# Minibinder variants against a lipid/polyisoprenoid-binding YceI-like domain-containing protein

Bacterial target sequence: MKKAFITLPLVACMVFFTACKSDNKNQTNAKEAEAVSQMSAEAIKYKINADQSTIDWKGSKPTGTHTGTISIESGVVTIKDGVIESGNFLIDMNSINVTDLKAGEGKENLEAHLKGTAEGKEDHFFNVQEHPTAYFEVTSSQEKEGKTILSGNLTIKDIKKNVSFPVSITEDAEAITLTSESFTIDRTQWNVNYGSKSVFDDLGDKFVNDEIELVVTVKGNKA

Starting binder and first reference: SDPAESARLMDLIIKGMRFVPRELRDDVREFYNAGDTEGLRVIYAIVRRNHTAFALANGLPPPQ

Computed backbone of the complex, before any changes:
């Protein structure tokens, strides 16, 4: 006689003491686009490995968060004297992936809303049918307070703005890893306006924060 | 090779990426990084043709 009683102990993980509401010190202020760095002949070129690279995002509202990923379709970065000299990256906006919701439990609905594939909601967020590609192109790299600060022109929805964020670089003979610290962008600077209190009046508590938190991981191989 | 023209074409192609055939998307970046201004001109001509066809099919003004 088979009895299939699996009594799972209910572990009540009711401790939600987030020790801090983070003021993310790496909020980028979107600025006017800047001159693009040129590739020099003596720089080492690394072609991006799309399968090992990712953009992690977090969006929030007062009552919760959603998390996900976006893929880097392709790119290149050049290094001169251990410093990022130049780079450009095509970002696949059709790859927006929600990771905190399960299939059939809101994942597809949120992905459709973010992509603008839900009818009547095309321009709420990214409208990937019209704008399938975001683009990032390095404008400068500088040392500040013991960190590398990477600056570049970020194009989302036909709007190009310069952003800056801290990165770390690990380079060996054949490979590079570039990892950003967590940083935020203000989505309204690229007309990603759904639920924005800074753009719309009278949302009450039904707003979505303007800040999107990002962590970028790029892996590349010597070209 | 004309770096200023390549930068201008790259901006226009990125704005029109919905009109770039998928099989050519890697070529956009590769032409740009190689300084191949003529390759970018060819891709932008495709963007303009496909944008014009889209505009006509949807009753929109043609692209400039």
């Amino acid at each position: 006689m088979k009895k299939a009683f699996i009594t799972l102990p209910l572990v009540a993980c009711m401790v939600f003491f987030t020790a801090c509401k983070s003021d993310n010190k790496n909020q980028t202020n979107a600025k006017e686009a800047e001159a693009v760095s040129q590739m020099s002949a003596e720089a080492i070129k690394y072609k991006i490995n799309a399968d090992q690279s990712t953009i992690d995002w977090k969006g929030s509202k007062p009552t919760g968060t959603h998390t996900g990923t976006i893929s880097i379709e392709s790119g290149v970065v050049t290094i001169k004297d251990g410093v990022i000299e130049s780079g450009n990256f095509l970002i696949d906006m059709n790859s927006i992936n929600v990771t905190d919701l399960k299939a059939g439990e809101g994942k597809e609905n949120l992905e459709a809303h973010l992509k603008g594939t839900a009818e009547g909601k095309e321009d709420h967020f990214f409208n990937v049918q019209e704008h399938p590609t975001a683009y990032f192109e390095v404008t400068s790299s500088q040392e500040k307070e013991g960190k590398t600060i990477l600056s570049g022109n970020l194009t989302i929805k036909d709007i190009k703005k310069n952003v800056s964020f801290p990165v770390s670089i690990t380079e060996d003979a054949e490979a590079i890893t570039l990892t950003s610290e967590s940083f935020t962008i203000d989505r309204t600077q690229w007309n990603v306006n759904y639920g924005s209190k800074s753009v719309f009046d009278d949302l009450g508590d039904k707003f979505v924060n303007d800040e999107i938190e990002l962590v970028v991981t790029v892996k590349g191989n010597k070209a | 090779s004309d770096p200023a023209e390549s930068a201008r074409l790259m901006d226009l192609i990125i704005k029109g990426m919905r009109f770039v055939p998928r099989e050519l998307r890697d070529d956009v970046r590769e032409f740009y990084n190689a300084g191949d201004t003529e390759g970018l001109r060819v891709i932008y001509a495709i963007v303009r043709r496909n944008h014009t066809a889209f505009a006509l099919a949807n009753g929109l003004p043609p692209p400039q």

All structures and effects on binding described here are computed predictions, presumably reasonable guesses but never measured.

## Y32R

Y32R, in binder helix 2, is predicted to impair binding severely. Tyr32 packs against target Glu137 and hydrogen-bonds to it, whereas arginine forms a salt bridge there and a hydrogen bond to target Tyr135. Binder Asn33 shifts from target Met39 to Val76. These contacts do not explain so large a loss. The reference stays.

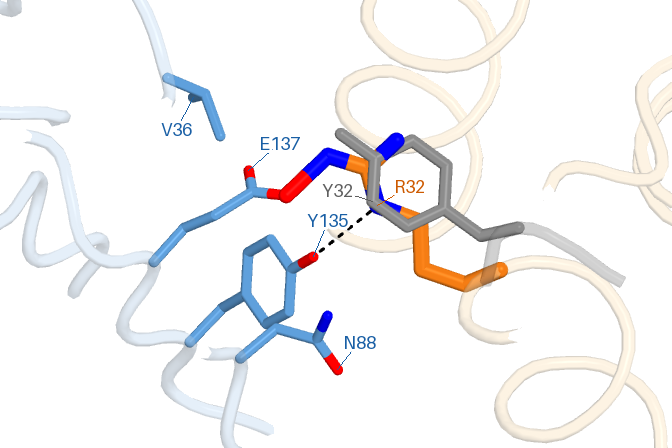
Y32R near target Tyr135 and Glu137, with the old side chain gray, the new one orange and target residues blue. The close-ups each come from a single predicted structure, whose polar contacts are dashed; only those that persist from model to model count as bonds in the text.

## R25H

With R25H in helix 2, predicted affinity rises. Arg25 only grazes the target, while histidine rests against target Glu73 and hydrogen-bonds to it. The closer fit probably outweighs a lost contact between binder Met17 and target Pro132. This design becomes the reference.

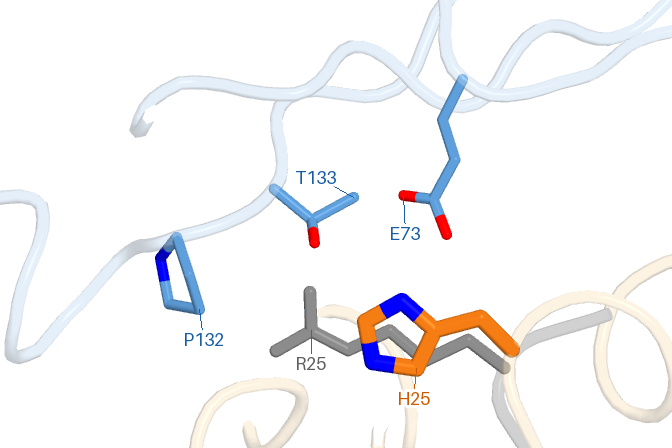
R25H beside target Glu73, Pro132 and Thr133.

## D11E, R29M and Y32R

Together, D11E, R29M and Y32R outperform the reference in silico, and all three are kept. Glu11, in helix 1, preserves the salt bridge to target Lys160. Met29 gives up arginine's hydrogen bond to target Ser74 but adds packing against Asn88, Leu90 and Tyr135, plus a backbone hydrogen bond with Asn88. Binder Arg32 pairs with target Glu137, and binder Asp26 with target Lys47.

No single mutation can be credited. Arg32 may be tolerated now because the binder's nearby positive charges at 25 and 29 are gone.

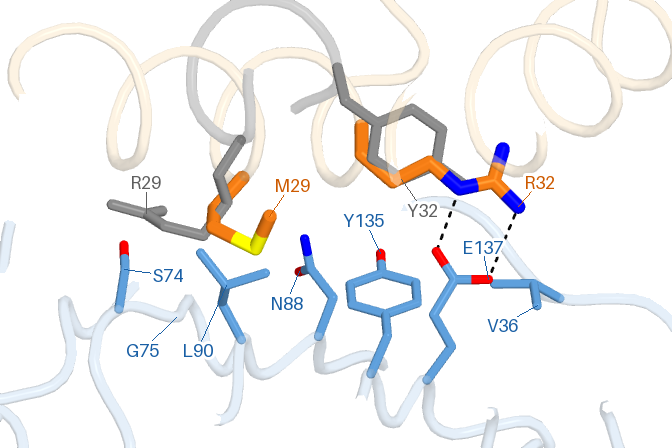
R29M and Y32R with target Ser74, Asn88, Leu90, Tyr135 and Glu137.

## E11D, R32Y and N33A

The combination of E11D, R32Y and N33A is predicted to be neutral and is not kept. Asp11 still reaches target Lys160, and Tyr32 replaces the salt bridge to target Glu137 with a hydrogen bond. Ala33 touches target Val76 but cannot hydrogen-bond to Ser86. A new salt bridge between binder Glu30 and target Lys47 may compensate.

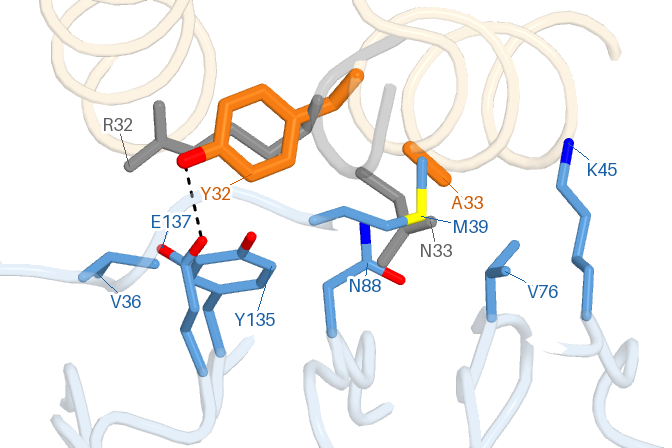
N33A and R32Y near target Val76, Asn88 and Glu137.

## I13V and L24Q

I13V and L24Q leave predicted affinity about level, so the reference stands. Neither position, one in each helix, touches the target consistently before or after mutation, which probably explains their tolerance.

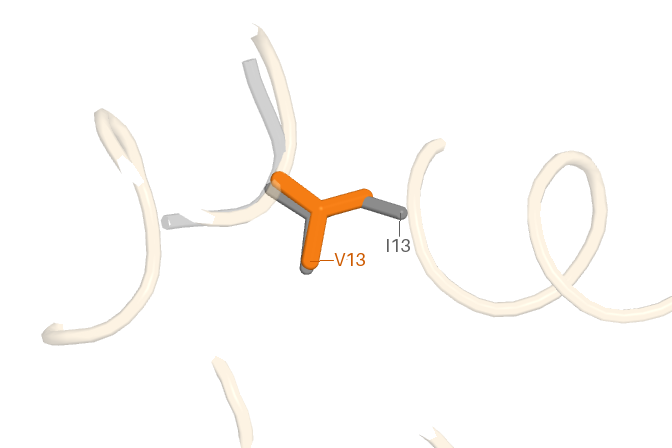
I13V, with no target residue close enough to draw.

## R22D, D26L and N33V

A design with R22D, D26L and N33V ties with the reference in silico and is set aside. Asp22 turns a salt bridge with target Glu73 into a meeting of like charges. Leu26 still touches target Lys47 but loses the polar bonds to it and Ser74. Val33 may offset this by packing against target Val76 and Gly87 and forming a backbone-to-backbone hydrogen bond with target Met39.

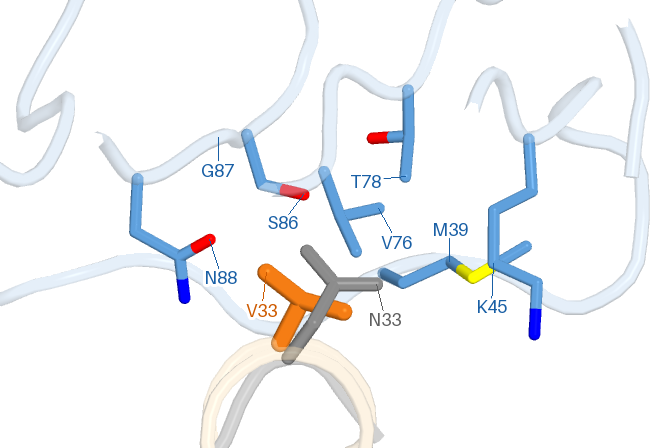
N33V among target Met39, Val76, Ser86 and Gly87.

## I14V, M17N and N33V

Predicted affinity falls sharply with I14V, M17N and N33V, which are dropped. The binder cannot be placed reliably, so its new contacts are unknown. In the reference, Ile14 lies against target Tyr135, and Met17 against target Leu90 and Thr133. Shrinking one and making the other polar plausibly weakens the hydrophobic face of helix 1, though neither mutation is tested alone.

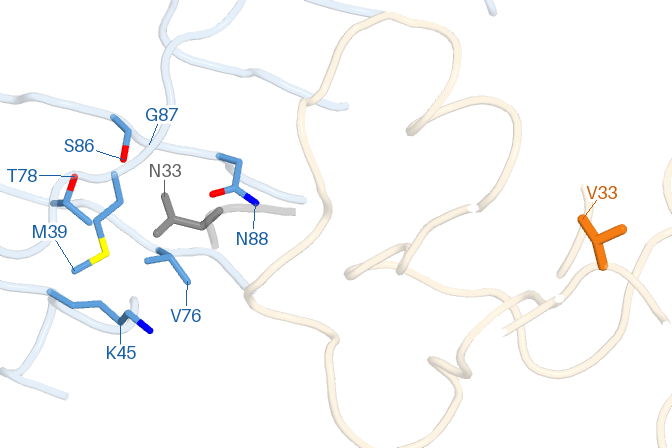
N33V laid onto the reference pose, near target Met39, Val76 and Ser86.

## H25F and M29V

H25F with M29V is predicted to improve binding, giving a new reference. Phe25 loses histidine's hydrogen bond but still packs against target Glu73 and Leu90. Val29 exchanges contact with target Tyr135 for Val76, retaining Ser74, Gly75, Asn88 and Leu90. A compact, branched side chain may fit these strands better, although the gain belongs to the pair.

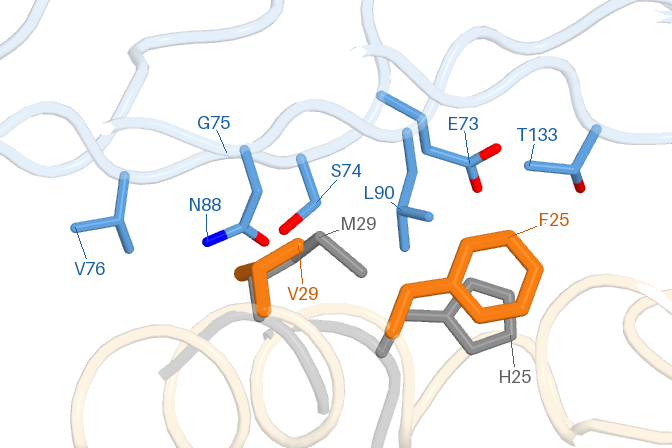
M29V and H25F against target Glu73, Val76, Asn88 and Leu90.

## V29L

V29L underperforms in silico, and valine stays. Leucine loses the contact with target Val76 and the backbone hydrogen bond with Asn88. Binder Asn33 also leaves target Val76 and Ser86 for Asn88. Leucine branches one carbon farther from the backbone, so the likely problem is shape.

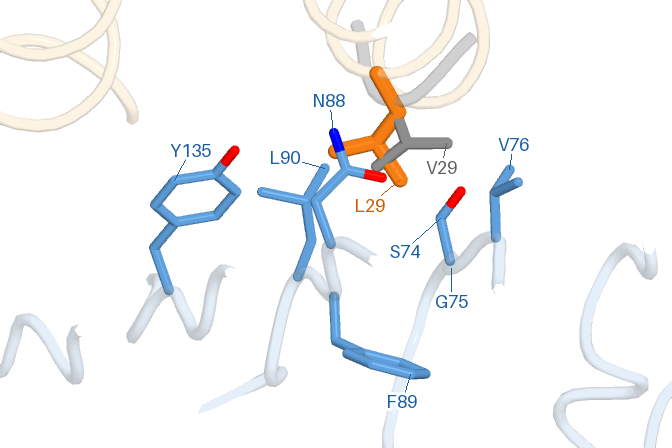
V29L facing target Gly75, Val76, Asn88 and Leu90.

## V29I

V29I is predicted to be neutral, leaving the reference in place. Isoleucine retains all of valine's contacts and adds target Phe89. Both branch at the beta carbon, so the contrast with leucine suggests that this branching matters more than one extra carbon.

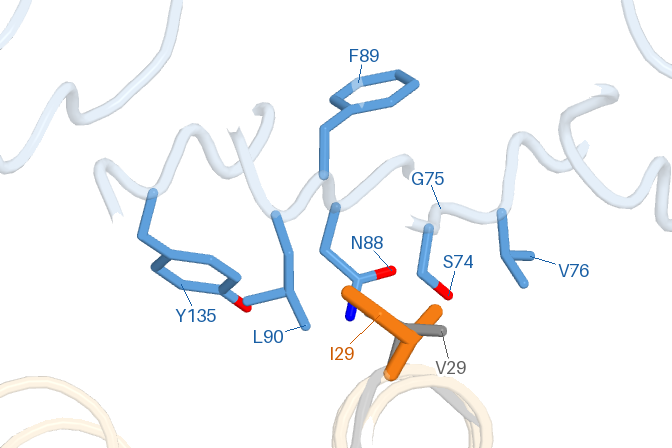
V29I facing target Val76, Asn88, Phe89 and Leu90.

## E11D, R18K and F25Y

Predicted binding hardly changes with E11D, R18K and F25Y, and none is kept. Each conservative mutation preserves its contacts: Asp11 with target Lys160, Lys18 with target Glu130 and Pro132, and Tyr25 with target Glu73 and Leu90.

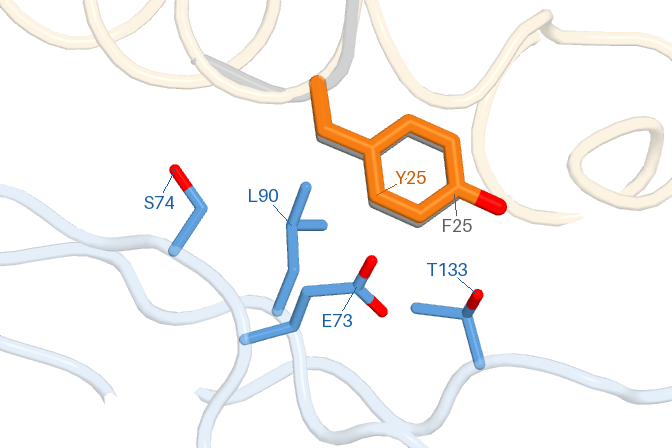
F25Y beside target Glu73 and Leu90.

## R32W

R32W is predicted to be strongly deleterious and is discarded. Tryptophan adds packing against target Phe89 and Tyr135 but replaces the Glu137 salt bridge with a hydrogen bond. Binder Met10, Arg18 and Phe25 lose their packing against target Tyr135, Pro132 and Leu90, respectively. The bulky ring appears to gain local contact by unseating other parts of both helices.

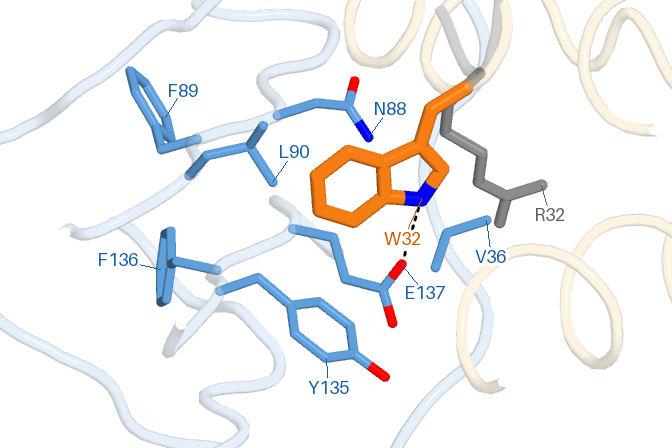
R32W among target Asn88, Phe89, Tyr135 and Glu137.

## D26L, V29E and E30R

With D26L, V29E and E30R, predicted affinity falls steeply, so the reference holds. The binder adopts a different pose, in which positions 26 and 29 have no stable partners. Glu30 pairs with target Lys45 in the reference, whereas Arg30 reaches target Glu137 and Val36. Placing a charge at the closely packed position 29 while removing two acids that face lysines probably disfavors the original pose.

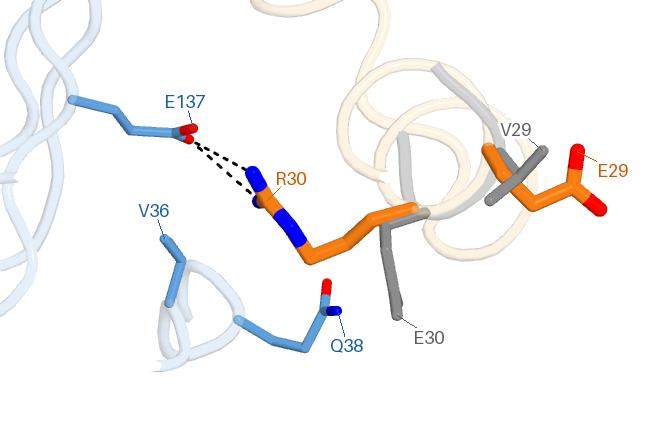
V29E and E30R near target Val36, Gln38 and Glu137, with the old binder laid onto the new pose.

## E11D and N33A

E11D plus N33A performs much like the reference in silico and does not replace it. Asp11 maintains the salt bridge to target Lys160, and Ala33 stays against target Val76. The lost hydrogen bond to target Ser86 seems dispensable.

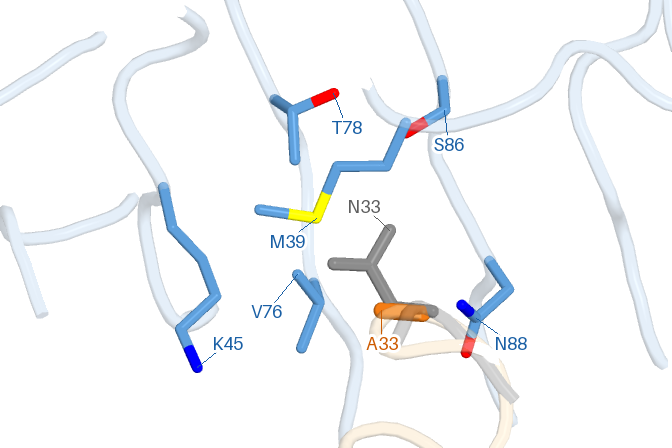
N33A near target Val76 and Ser86.

## M17Y and R32H

M17Y and R32H together are predicted to impair binding greatly and are dropped. Tyr17 keeps target Thr133 but loses Leu90. His32 hydrogen-bonds to target Tyr135 and Glu137, without arginine's salt bridge or packing. As with R32W, binder Arg18 and Phe25 lose contact with target Pro132 and Leu90. Either mutation could be responsible.

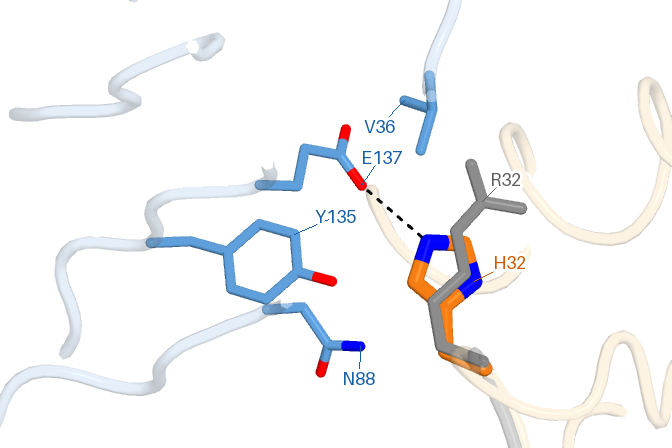
R32H beside target Asn88, Tyr135 and Glu137.

## F25H and N33T

F25H with N33T is predicted to be neutral, and the reference is unchanged. His25 regains its hydrogen bond to target Glu73. Thr33 bonds to target Met39 and Asn88 instead of Ser86, while binder Val29 loses its backbone bond with Asn88. These exchanges may roughly cancel.

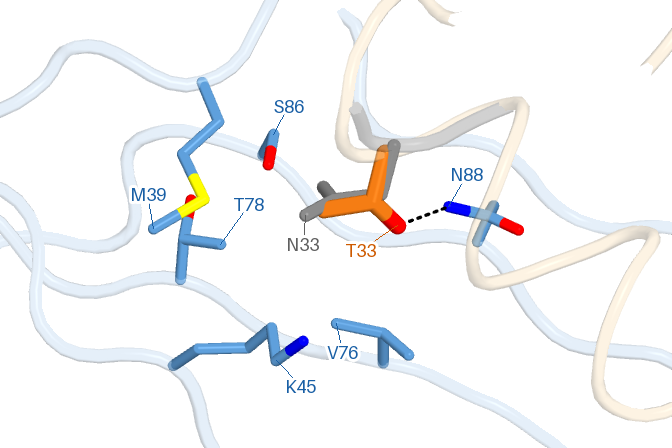
N33T among target Met39, Val76, Ser86 and Asn88.

## I14W and R22N

The design with I14W and R22N underperforms by a wide margin in silico and is not kept. No reliable bound structure emerges. Tryptophan may be too large for the place Ile14 occupies against target Tyr135, and Asn22 cannot form a salt bridge with target Glu73. Since an earlier design tolerates R22D, position 14 is the likelier cause.

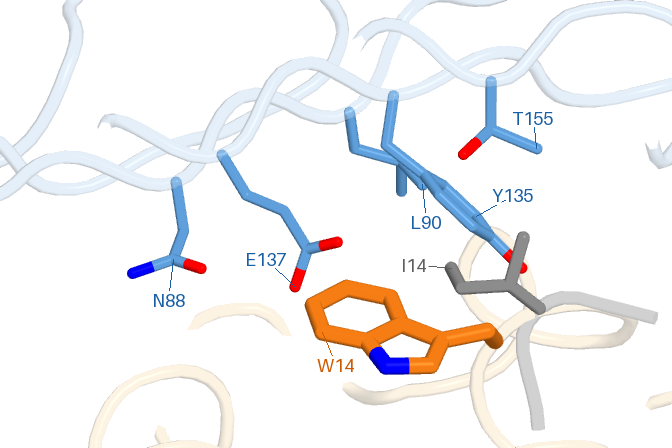
I14W near target Leu90, Tyr135 and Thr155.

## Final design: D11E, R25F, R29V and Y32R

The best design overall is the reference established by H25F and M29V. It far outperforms the starting binder in silico, with a confidently modelled interface.

Final sequence: SDPAESARLMELIIKGMRFVPRELFDDVVEFRNAGDTEGLRVIYAIVRRNHTAFALANGLPPPQ

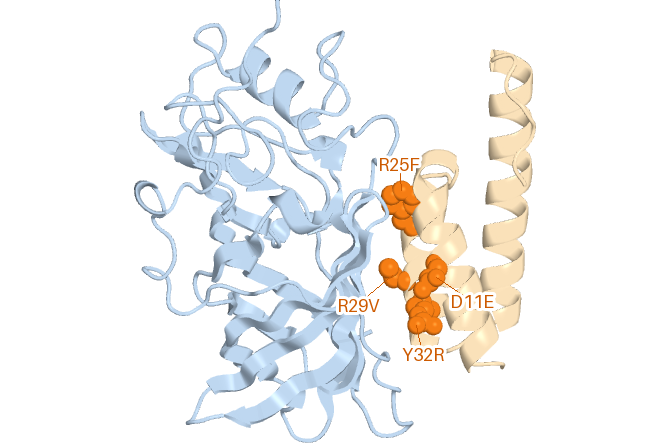
The final complex, with the target pale blue, the binder pale orange and side chains that differ from the start as orange spheres.

## What the predictions favor

The predictions favor a hydrophobic center against the target's strands. Binder Met10 and Ile14 cover target Tyr135, while binder Met17, Phe25, Val28 and Val29 gather around target Leu90. Position 29 does best with beta-branched valine or isoleucine. Position 25 suits a ring, with phenylalanine, tyrosine and histidine all appearing in comparable designs.

Complementary charges surround this center. Binder Glu11, Asp26 and Glu30 meet target Lys160, Lys47 and Lys45, and binder Arg18, Arg22 and Arg32 meet target Glu130, Glu73 and Glu137. Positions 11 and 18 accept like-charged replacements, and 33 accepts several small side chains. Position 32 takes tyrosine or arginine, but arginine fares poorly alongside Arg25 and Arg29.

Leucine at 29 and tryptophan at 32 are best avoided. Combined mutations also argue, less directly, against resizing Ile14, replacing Met17 with a polar or aromatic residue, placing histidine at 32 or putting a charge at 29.